# Reading the interface of a minibinder for a bacterial aminotransferase

Our starting design is a 71-residue minibinder set against a bacterial adenosylmethionine-8-amino-7-oxononanoate aminotransferase.

Target sequence: MHPHGFLKAVEQLCKQYNVLLICDEVAVGFGRTGTMFACEHEQVEPDIMCLGKAITGGYLPLAATLTSQRIYDAFLSDAHGVNTFFHGHTYTGNQLVCAVALESLKLYKQNHVIQHVQKTSKILHNHLHKLANHPHVGDIRGRGLMYGVELVADKATRQPLSIEKVESIIAECKACGLMIRNLEHVITFVPILTMSKKEIKKMVRIFTKALTTILD

Starting design: GEPPRPALVVRPQLISKERALRSQRRAAAQMRASDDPRLRAMAEPLEQLVAAYAAGEIEPEDGEPYDFEVV

Backbone model:
């Protein structure tokens, strides 16, 4: 059985039972996963889409809610943000934030951000997956420039690595110039979308060394 | 029917698969216990989908585990 299609199956259930589907794209939107929105990987069209900081390039706070594919397409193809933000539950009345968001979208198109993410994500994927056989790596998952490496005390049972050891690994990375974070026992790799191939290789090398230093 | 349509929020995050499964099972339990017949009817099919995800028989194509919230 092919191991994908989870979000599409959720969409089908929501449609079948007349339940609204809301896709929260706050963490994964705006090119992070190699498409403009993560739900595109499975061709899912939610009833509502939540957007966050990435709509301004992280420069100013803004949240938006989109309610249809037509609004979604207009948002991606139309520089007039009034249509897009008005139909969502956006921050109405904040004209400066809306203008910055529109400019950020133009810069995404002009600088080919998604194409760059697609190219550099192959490097991140390949280098992280070299760790697949490490005795304390229980899983490696992600797409684009958003990856998690789940650290385990025991690979067979998947018992989580202690938080103290996770924090030691993060501190070791910091000492070597790499600022990364965790969610429990999952080390998160969320580099800036414009990071170069060389920088991504260095990031993974520092992390790999930290694993060896703390866990071997 | 007469009440507003219920919603399922799906949120991809770099959380553990175990945490994602806990969230998804909690959402299904909320649906099963709901006063809304649409949610009650969806609960068992959702449980079956979550079980398939737990078994590795289906996965998100974006590679991320999903947190669920019933609204």
């Amino acid at each position: 059985m092919h191991p994908h299609g989870f979000l599409k199956a959720v969409e089908q259930l929501c449609k079948q039972y007349n339940v609204l589907l809301i896709c929260d794209e706050v963490a994964v939107g705006f090119g992070r996963t190699g498409t403009m929105f993560a739900c595109e990987h499975e061709q899912v069209e939610p009833d509502i889409m939540c957007l966050g900081k990435a709509i301004t390039g992280g420069y100013l706070p803004l949240a938006a809610t989109l309610t249809s594919q037509r609004i979604y397409d207009a948002f991606l193809s139309d520089a007039h943000g009034v249509n897009t933000f008005f139909h969502g539950h956006t921050y109405t009345g904040n004209q400066l934030v809306c203008a910055v968001a529109l400019e950020s979208l133009k810069l995404y198109k002009q600088n080919h951000v998604i194409q760059h993410v697609q190219k550099t994500s192959k490097i991140l994927h390949n280098h992280l997956h070299k760790l697949a056989n490490h005795p304390h790596v229980g899983d490696i998952r992600g797409r684009g420039l958003m990856y998690g490496v789940e650290l385990v005390a025991d690979k067979a049972t998947r018992q989580p690595l202690s938080i103290e050891k996770v924090e030691s690994i993060i501190a070791e990375c910091k000492a070597c110039g790499l600022m990364i974070r965790n969610l429990e026992h999952v080390i998160t790799f969320v580099p800036i979308l414009t990071m170069s191939k060389k920088e991504i290789k260095k990031m993974v090398r520092i992390f790999t060394k930290a694993l060896t230093t703390i866990l071997d | 029917g007469e009440p507003p349509r219920p919603a399922l929020v799906v949120r991809p995050q770099l959380i553990s698969k175990e945490r994602a499964l806990r969230s998804q099972r909690r959402a299904a339990a909320q649906m099963r216990a709901s006063d809304d017949p649409r949610l009650r009817a969806m609960a068992e099919p959702l449980e079956q989908l979550v079980a398939a995800y737990a078994a590795g028989e289906i996965e998100p194509e974006d590679g991320e585990p999903y947190d669920f919230e019933v609204v």

The binder's first strand pairs with the target's strand from L20 to D24, and the following loop reaches target M146 and Y147. Its second helix lies along the target helix carrying F6, L13 and Y17, while a later loop runs past target E42 and R143.

Every structure and effect we discuss is a computational prediction, not a measurement. Each trial makes substitutions in the template, our best design so far.

## 1. L8W+E59F+D62L+Y66F

Relative to the template, L8W+E59F+D62L+Y66F is predicted to strongly disfavor complex formation. Binder W8 keeps the strand pairing but loses contact with target C14. In the later loop, F59 gives up backbone hydrogen bonds to target P3, G5 and F6, and nearby F66 leaves target F6 and L7. Adding hydrophobic bulk evidently does not guarantee packing, though we cannot single out one substitution.

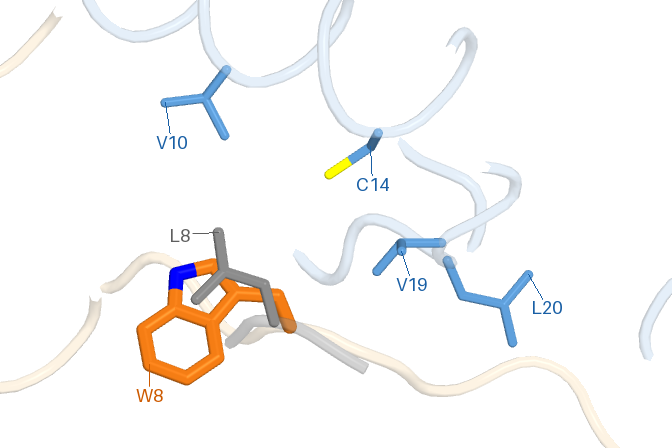
L8W near target C14 and L20, with the old side chain gray, the new one orange and target residues blue. Each close-up shows one of several predicted models, with close polar atoms joined by dashes; a bond that most other predictions lack is treated as absent in the text.

## 2. R5E

Following R5E, the modelled complex is about equally stable. Just ahead of the binder's first strand, glutamate loses arginine's hydrogen bond to target N18 but still touches L20. That bond appears dispensable, and we keep the template.

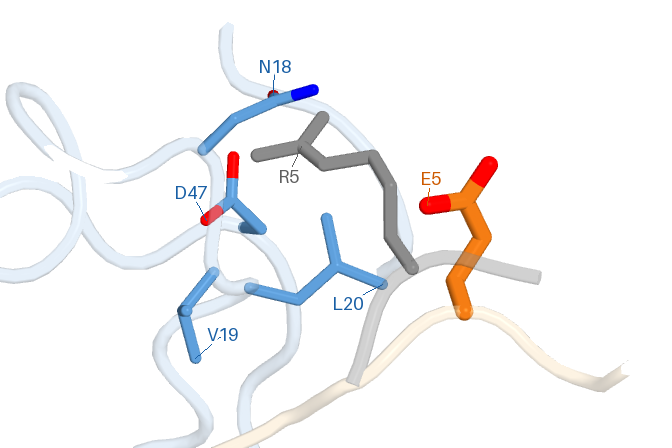
R5E beside target N18, V19 and L20.

## 3. E59D

E59D is predicted to bind better than the template. The shorter loop residue keeps its backbone hydrogen bond to target F6 and loses those to P3 and G5, so the contacts don't explain the gain. We carry D59 forward.

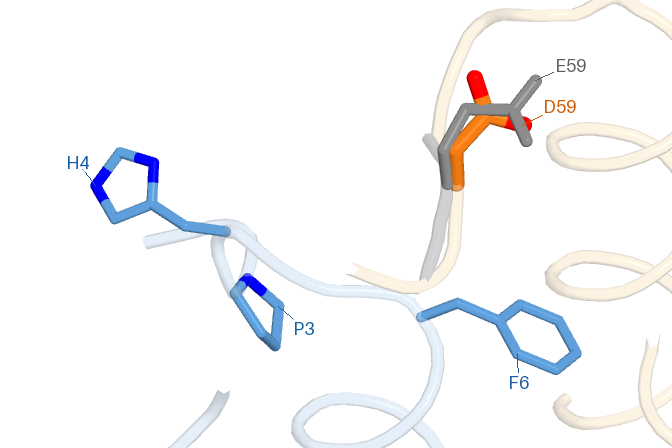
E59D with target P3, H4 and F6.

## 4. L14E

If we introduce L14E, the predicted verdict for binding is a large impairment. In the loop after the first strand, leucine rests against target M146, Y147 and T188. Glutamate keeps only M146, and binder I15 loses its backbone hydrogen bond to target R141. A charge is probably costly on this largely nonpolar patch.

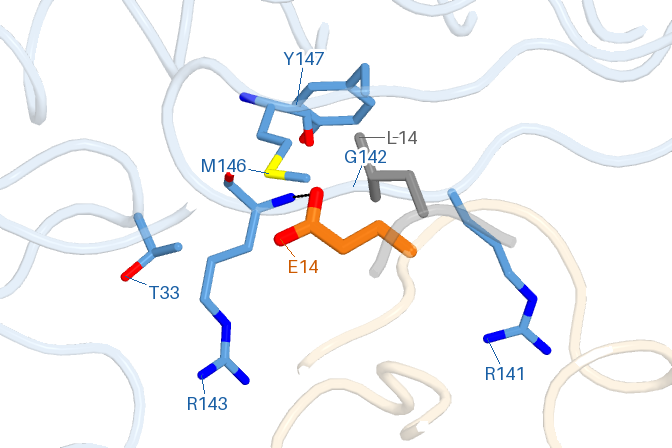
L14E near target R141, M146 and Y147, with the old binder laid onto the new pose.

## 5. R38H

R38H seems, in the model, to disfavor complex formation. Arginine on the binder's second helix only grazes the target, whereas histidine hydrogen-bonds to the backbone of target Y17 and touches N18. Elsewhere, binder E64 leaves target M146. A new hydrogen bond, then, need not make a better design.

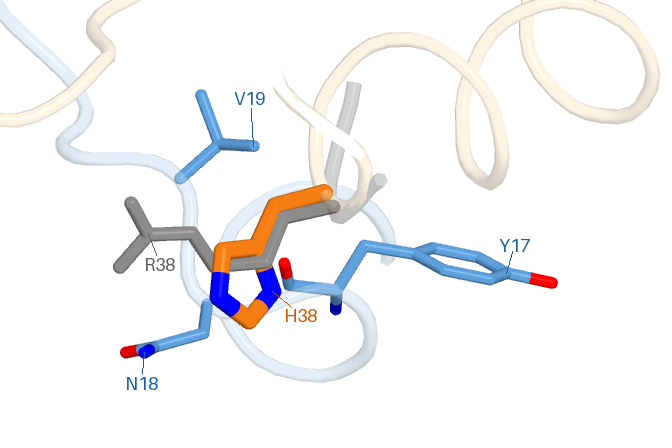
R38H beside target Y17, N18 and V19.

## 6. R19F

Following R19F, the complex is predicted to be less stable. Arginine on the binder's first helix forms a salt bridge with target E184. Phenylalanine lies against L183 and E184 but offers no charge. Binder I15 also takes over from L14 at target M146 and Y147, so either the lost bridge or the rearrangement could matter.

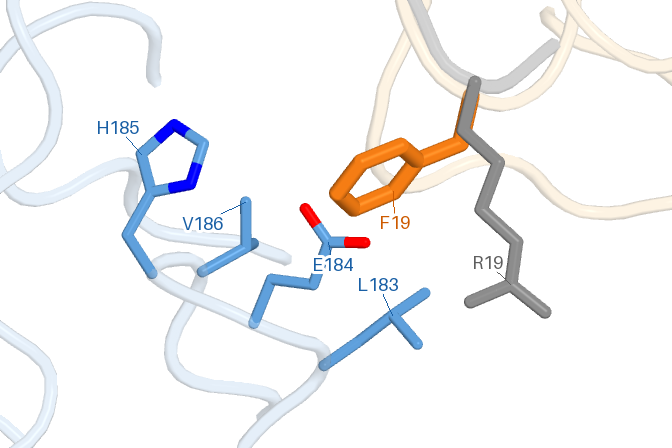
R19F with target L183, E184 and H185.

## 7. L14M+L46V+E61Y+V71E

We expect L14M+L46V+E61Y+V71E to bind worse than the template. Binder M14 trades target T188 for G148, the shorter V46 scarcely reaches target L13, and terminal E71 just brushes target I22. Binder Y61 loses steady contact altogether, including backbone hydrogen bonds to target E42 and R143. Several losses may share the blame.

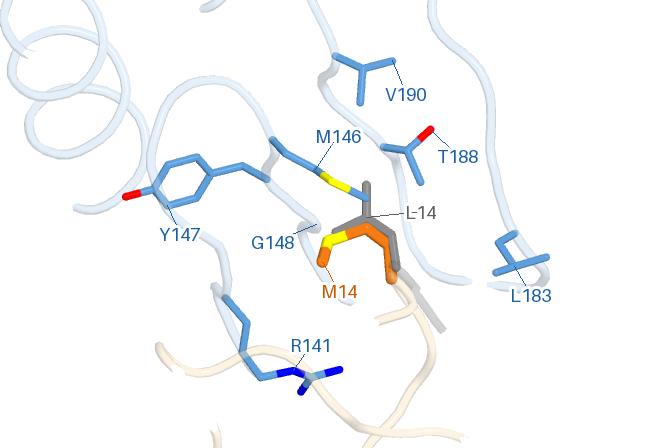
L14M among target M146, Y147, G148 and T188.

## 8. P6I+M42Q+L46A+E61I

With P6I+M42Q+L46A+E61I, the computed verdict is a large impairment. On the second helix, binder M42 covers target L13, C14, Y17 and V19, whereas polar Q42 keeps only Y17, and A46 hardly reaches L13. Binder I61 loses its backbone hydrogen bonds, while I6 retains its own. Thinner hydrophobic packing between the helices is a plausible cause, though not an isolated one.

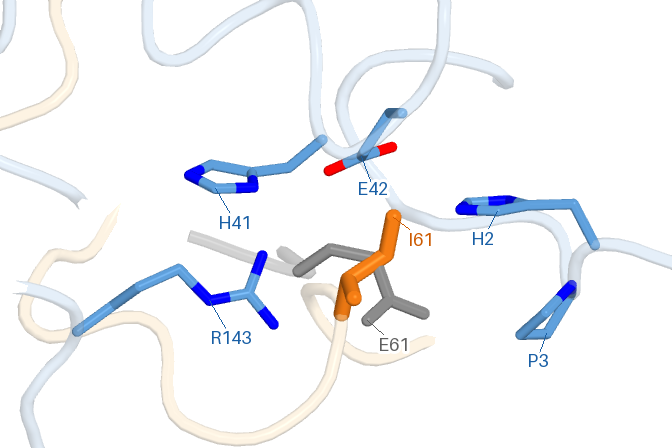
E61I near target H41, E42 and R143.

## 9. V71A

Relative to the template, V71A is predicted to disfavor complex formation. Neither side chain at the binder's last position touches the target steadily. Contacts shift a little elsewhere, with binder E64 leaving target M146, but they give no clear explanation.

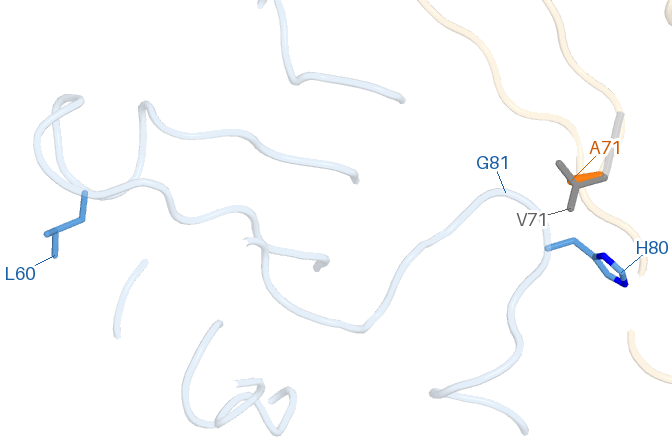
V71A shown with target L60, H80 and G81.

## 10. A7L+V10A+L14M+E61D

Following A7L+V10A+L14M+E61D, the modelled complex is less stable. Binder L7 and M14 keep their predecessors' contacts. A10 still pairs through its backbone but loses valine's packing against target L7, L21 and C23, and D61 brings its negative charge close to target E42. Both lost packing and repulsion could contribute.

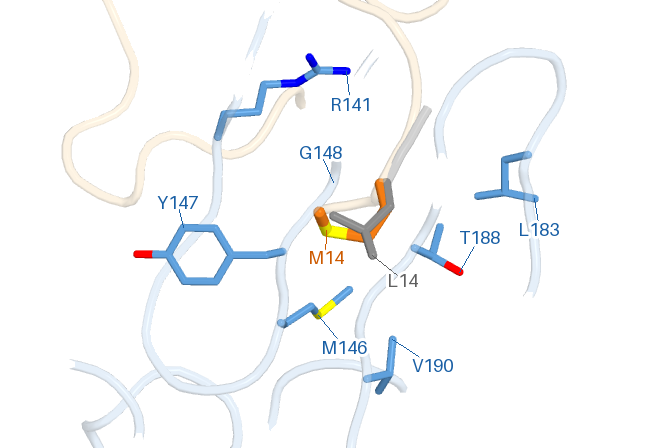
L14M against target M146, Y147 and T188.

## 11. P65I

P65I probably binds worse, according to the prediction. In the binder's second strand, both proline and isoleucine touch target R141, while neighboring binder E64 loses target M146. Proline may help shape this turn of the chain, but the contacts leave the cause open.

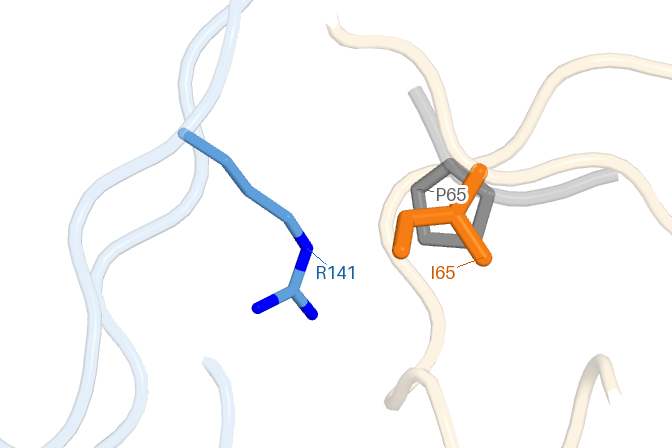
P65I beside target R141.

## 12. R19L

If we introduce R19L, the predicted verdict is impairment. Leucine touches target L183 but cannot form the salt bridge to E184, and binder L14 again slips from target Y147 and T188. As with phenylalanine, nonpolar contact seems a poor exchange for the charge pair.

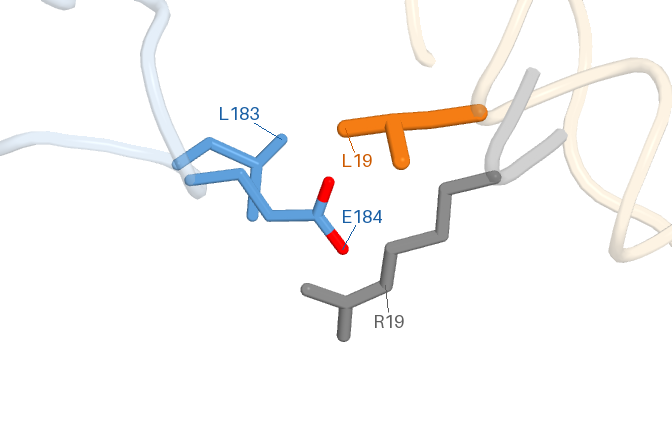
R19L with target L183 and E184.

## 13. I15L+R19Q+D59E+E61D

In the model, I15L+R19Q+D59E+E61D seems to disfavor complex formation. Binder L15 keeps its backbone bond to target R141, and E59 regains those to target P3 and G5. Binder Q19 reduces the salt bridge with target E184 to a neutral hydrogen bond. D61 adds bonds to target H4 and G5 but sits near the like-charged E42. Poorer electrostatics may outweigh the added bonds.

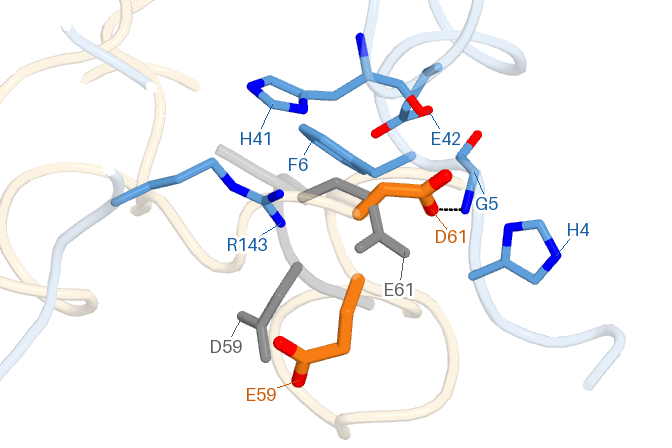
E61D and D59E near target H4, G5, F6 and E42.

## 14. R19A

Following R19A, the computed complex is less stable. Alanine makes no steady target contact, and no other binder residue loses one. This is our cleanest evidence that the salt bridge to target E184 matters, and it fits every replacement we have seen here.

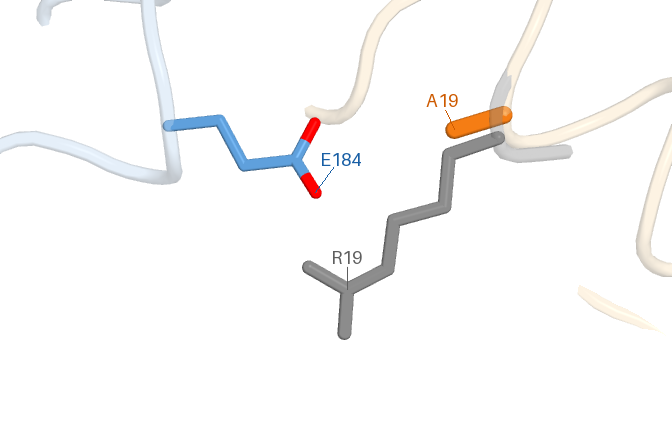
R19A opposite target E184.

## 15. V9W+L49M+D62W+Y66I

V9W+L49M+D62W+Y66I is predicted to bind about the same as the template. Binder W9 adds a hydrogen bond to target D24, and W62 spreads over target L7, A38, H41 and R143. Binder M49 and I66 preserve the contacts around target F6. Meanwhile, binder V10 leaves target L7 and I15 loses its bond to target R141. Gains and losses may cancel, and the template stays.

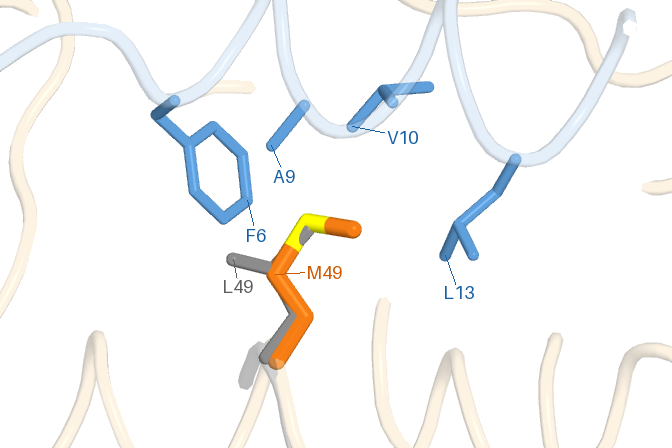
L49M against target F6, A9, V10 and L13.

## 16. R11Y+S16D+I58V+F68I

For R11Y+S16D+I58V+F68I, the predicted verdict is impairment. Binder Y11 loses the salt bridge to target D24, and D16 places a negative charge near target E184. Binder V58 no longer reaches target G5 and F6, although I68 still touches F6. The charge changes look unfavorable, but we cannot separate them from the lost packing.

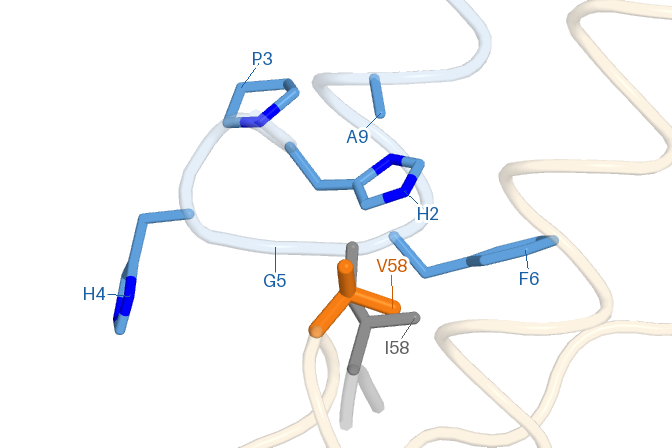
I58V near target H2, G5 and F6.

## 17. D59E+P60S+E64Y+P65H

Relative to the template, D59E+P60S+E64Y+P65H is predicted to favor complex formation. Where binder E64 touches only target M146, tyrosine lies against T33, G142, R143 and M146 and hydrogen-bonds to the backbone of R143 and M146. Binder E59 and H65 keep their predecessors' contacts, S60 loosens from target F6, and L14 gains a backbone bond to target R141.

The tyrosine, with its broad ring and polar tip, is an attractive explanation, but it is not tested alone. All four substitutions enter the template.

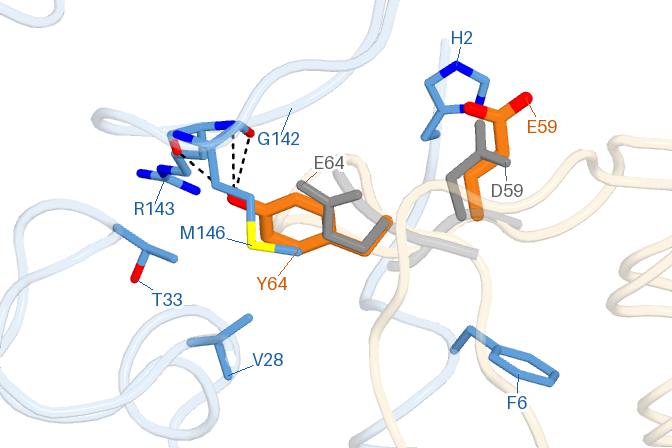
E64Y and D59E with target F6, T33, G142, R143 and M146.

## 18. L14F

Following L14F, the modelled complex is less stable. Phenylalanine touches the same target residues as leucine, M146, Y147, G148 and T188, but loses the backbone hydrogen bond to R141. The larger ring may displace the loop, so shape seems to matter here as well as hydrophobicity.

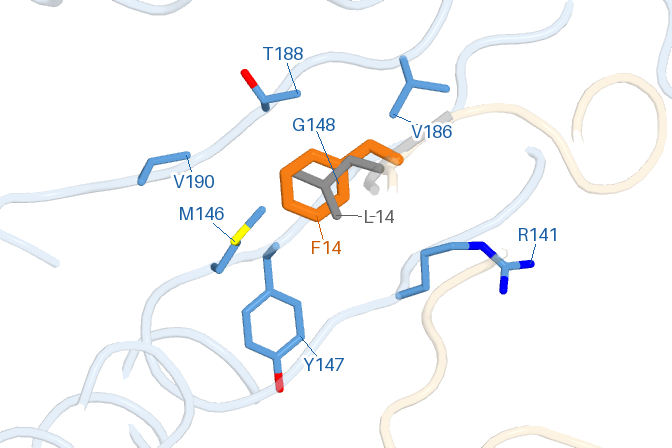
L14F among target R141, M146, Y147 and T188.

## What this target wants

Our best design comes from trial 17 and is predicted to bind far better than the start, with a confidently modelled interface. Since position 59 returns to glutamate, the net change is P60S+E64Y+P65H.

Final design: GEPPRPALVVRPQLISKERALRSQRRAAAQMRASDDPRLRAMAEPLEQLVAAYAAGEIESEDGYHYDFEVV

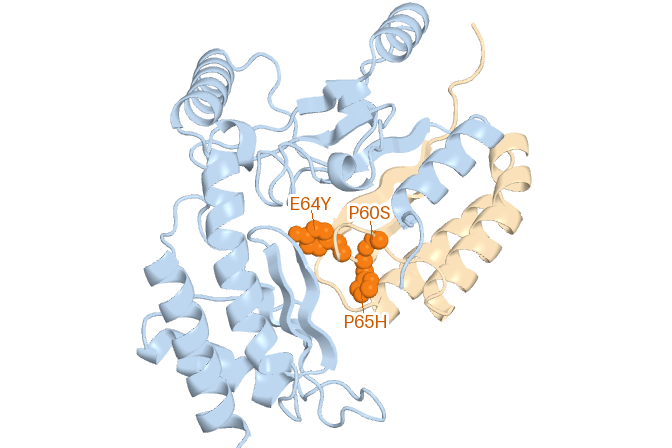
The final complex, with the target pale blue, the binder pale orange and the side chains that differ from the start as orange spheres.

The predictions favor a binder strand paired with target L20 to D24, leucine at binder position 14 against target M146 and Y147, and arginine at position 19 opposite target E184. Single substitutions support those last two choices most directly.

From combined substitutions, they also favor tyrosine at binder position 64 beside target R143 and M146, valine at 10, and arginine at 11 facing target D24. Substantial nonpolar side chains at binder positions 42, 46 and 49 appear to suit the target helix around L13, and target F6 is best kept covered.

The predictions argue against an acidic or bulky aromatic residue at binder position 14, a neutral one at 19, trimming the helix interface, and crowding target E42 or E184 with negative charge.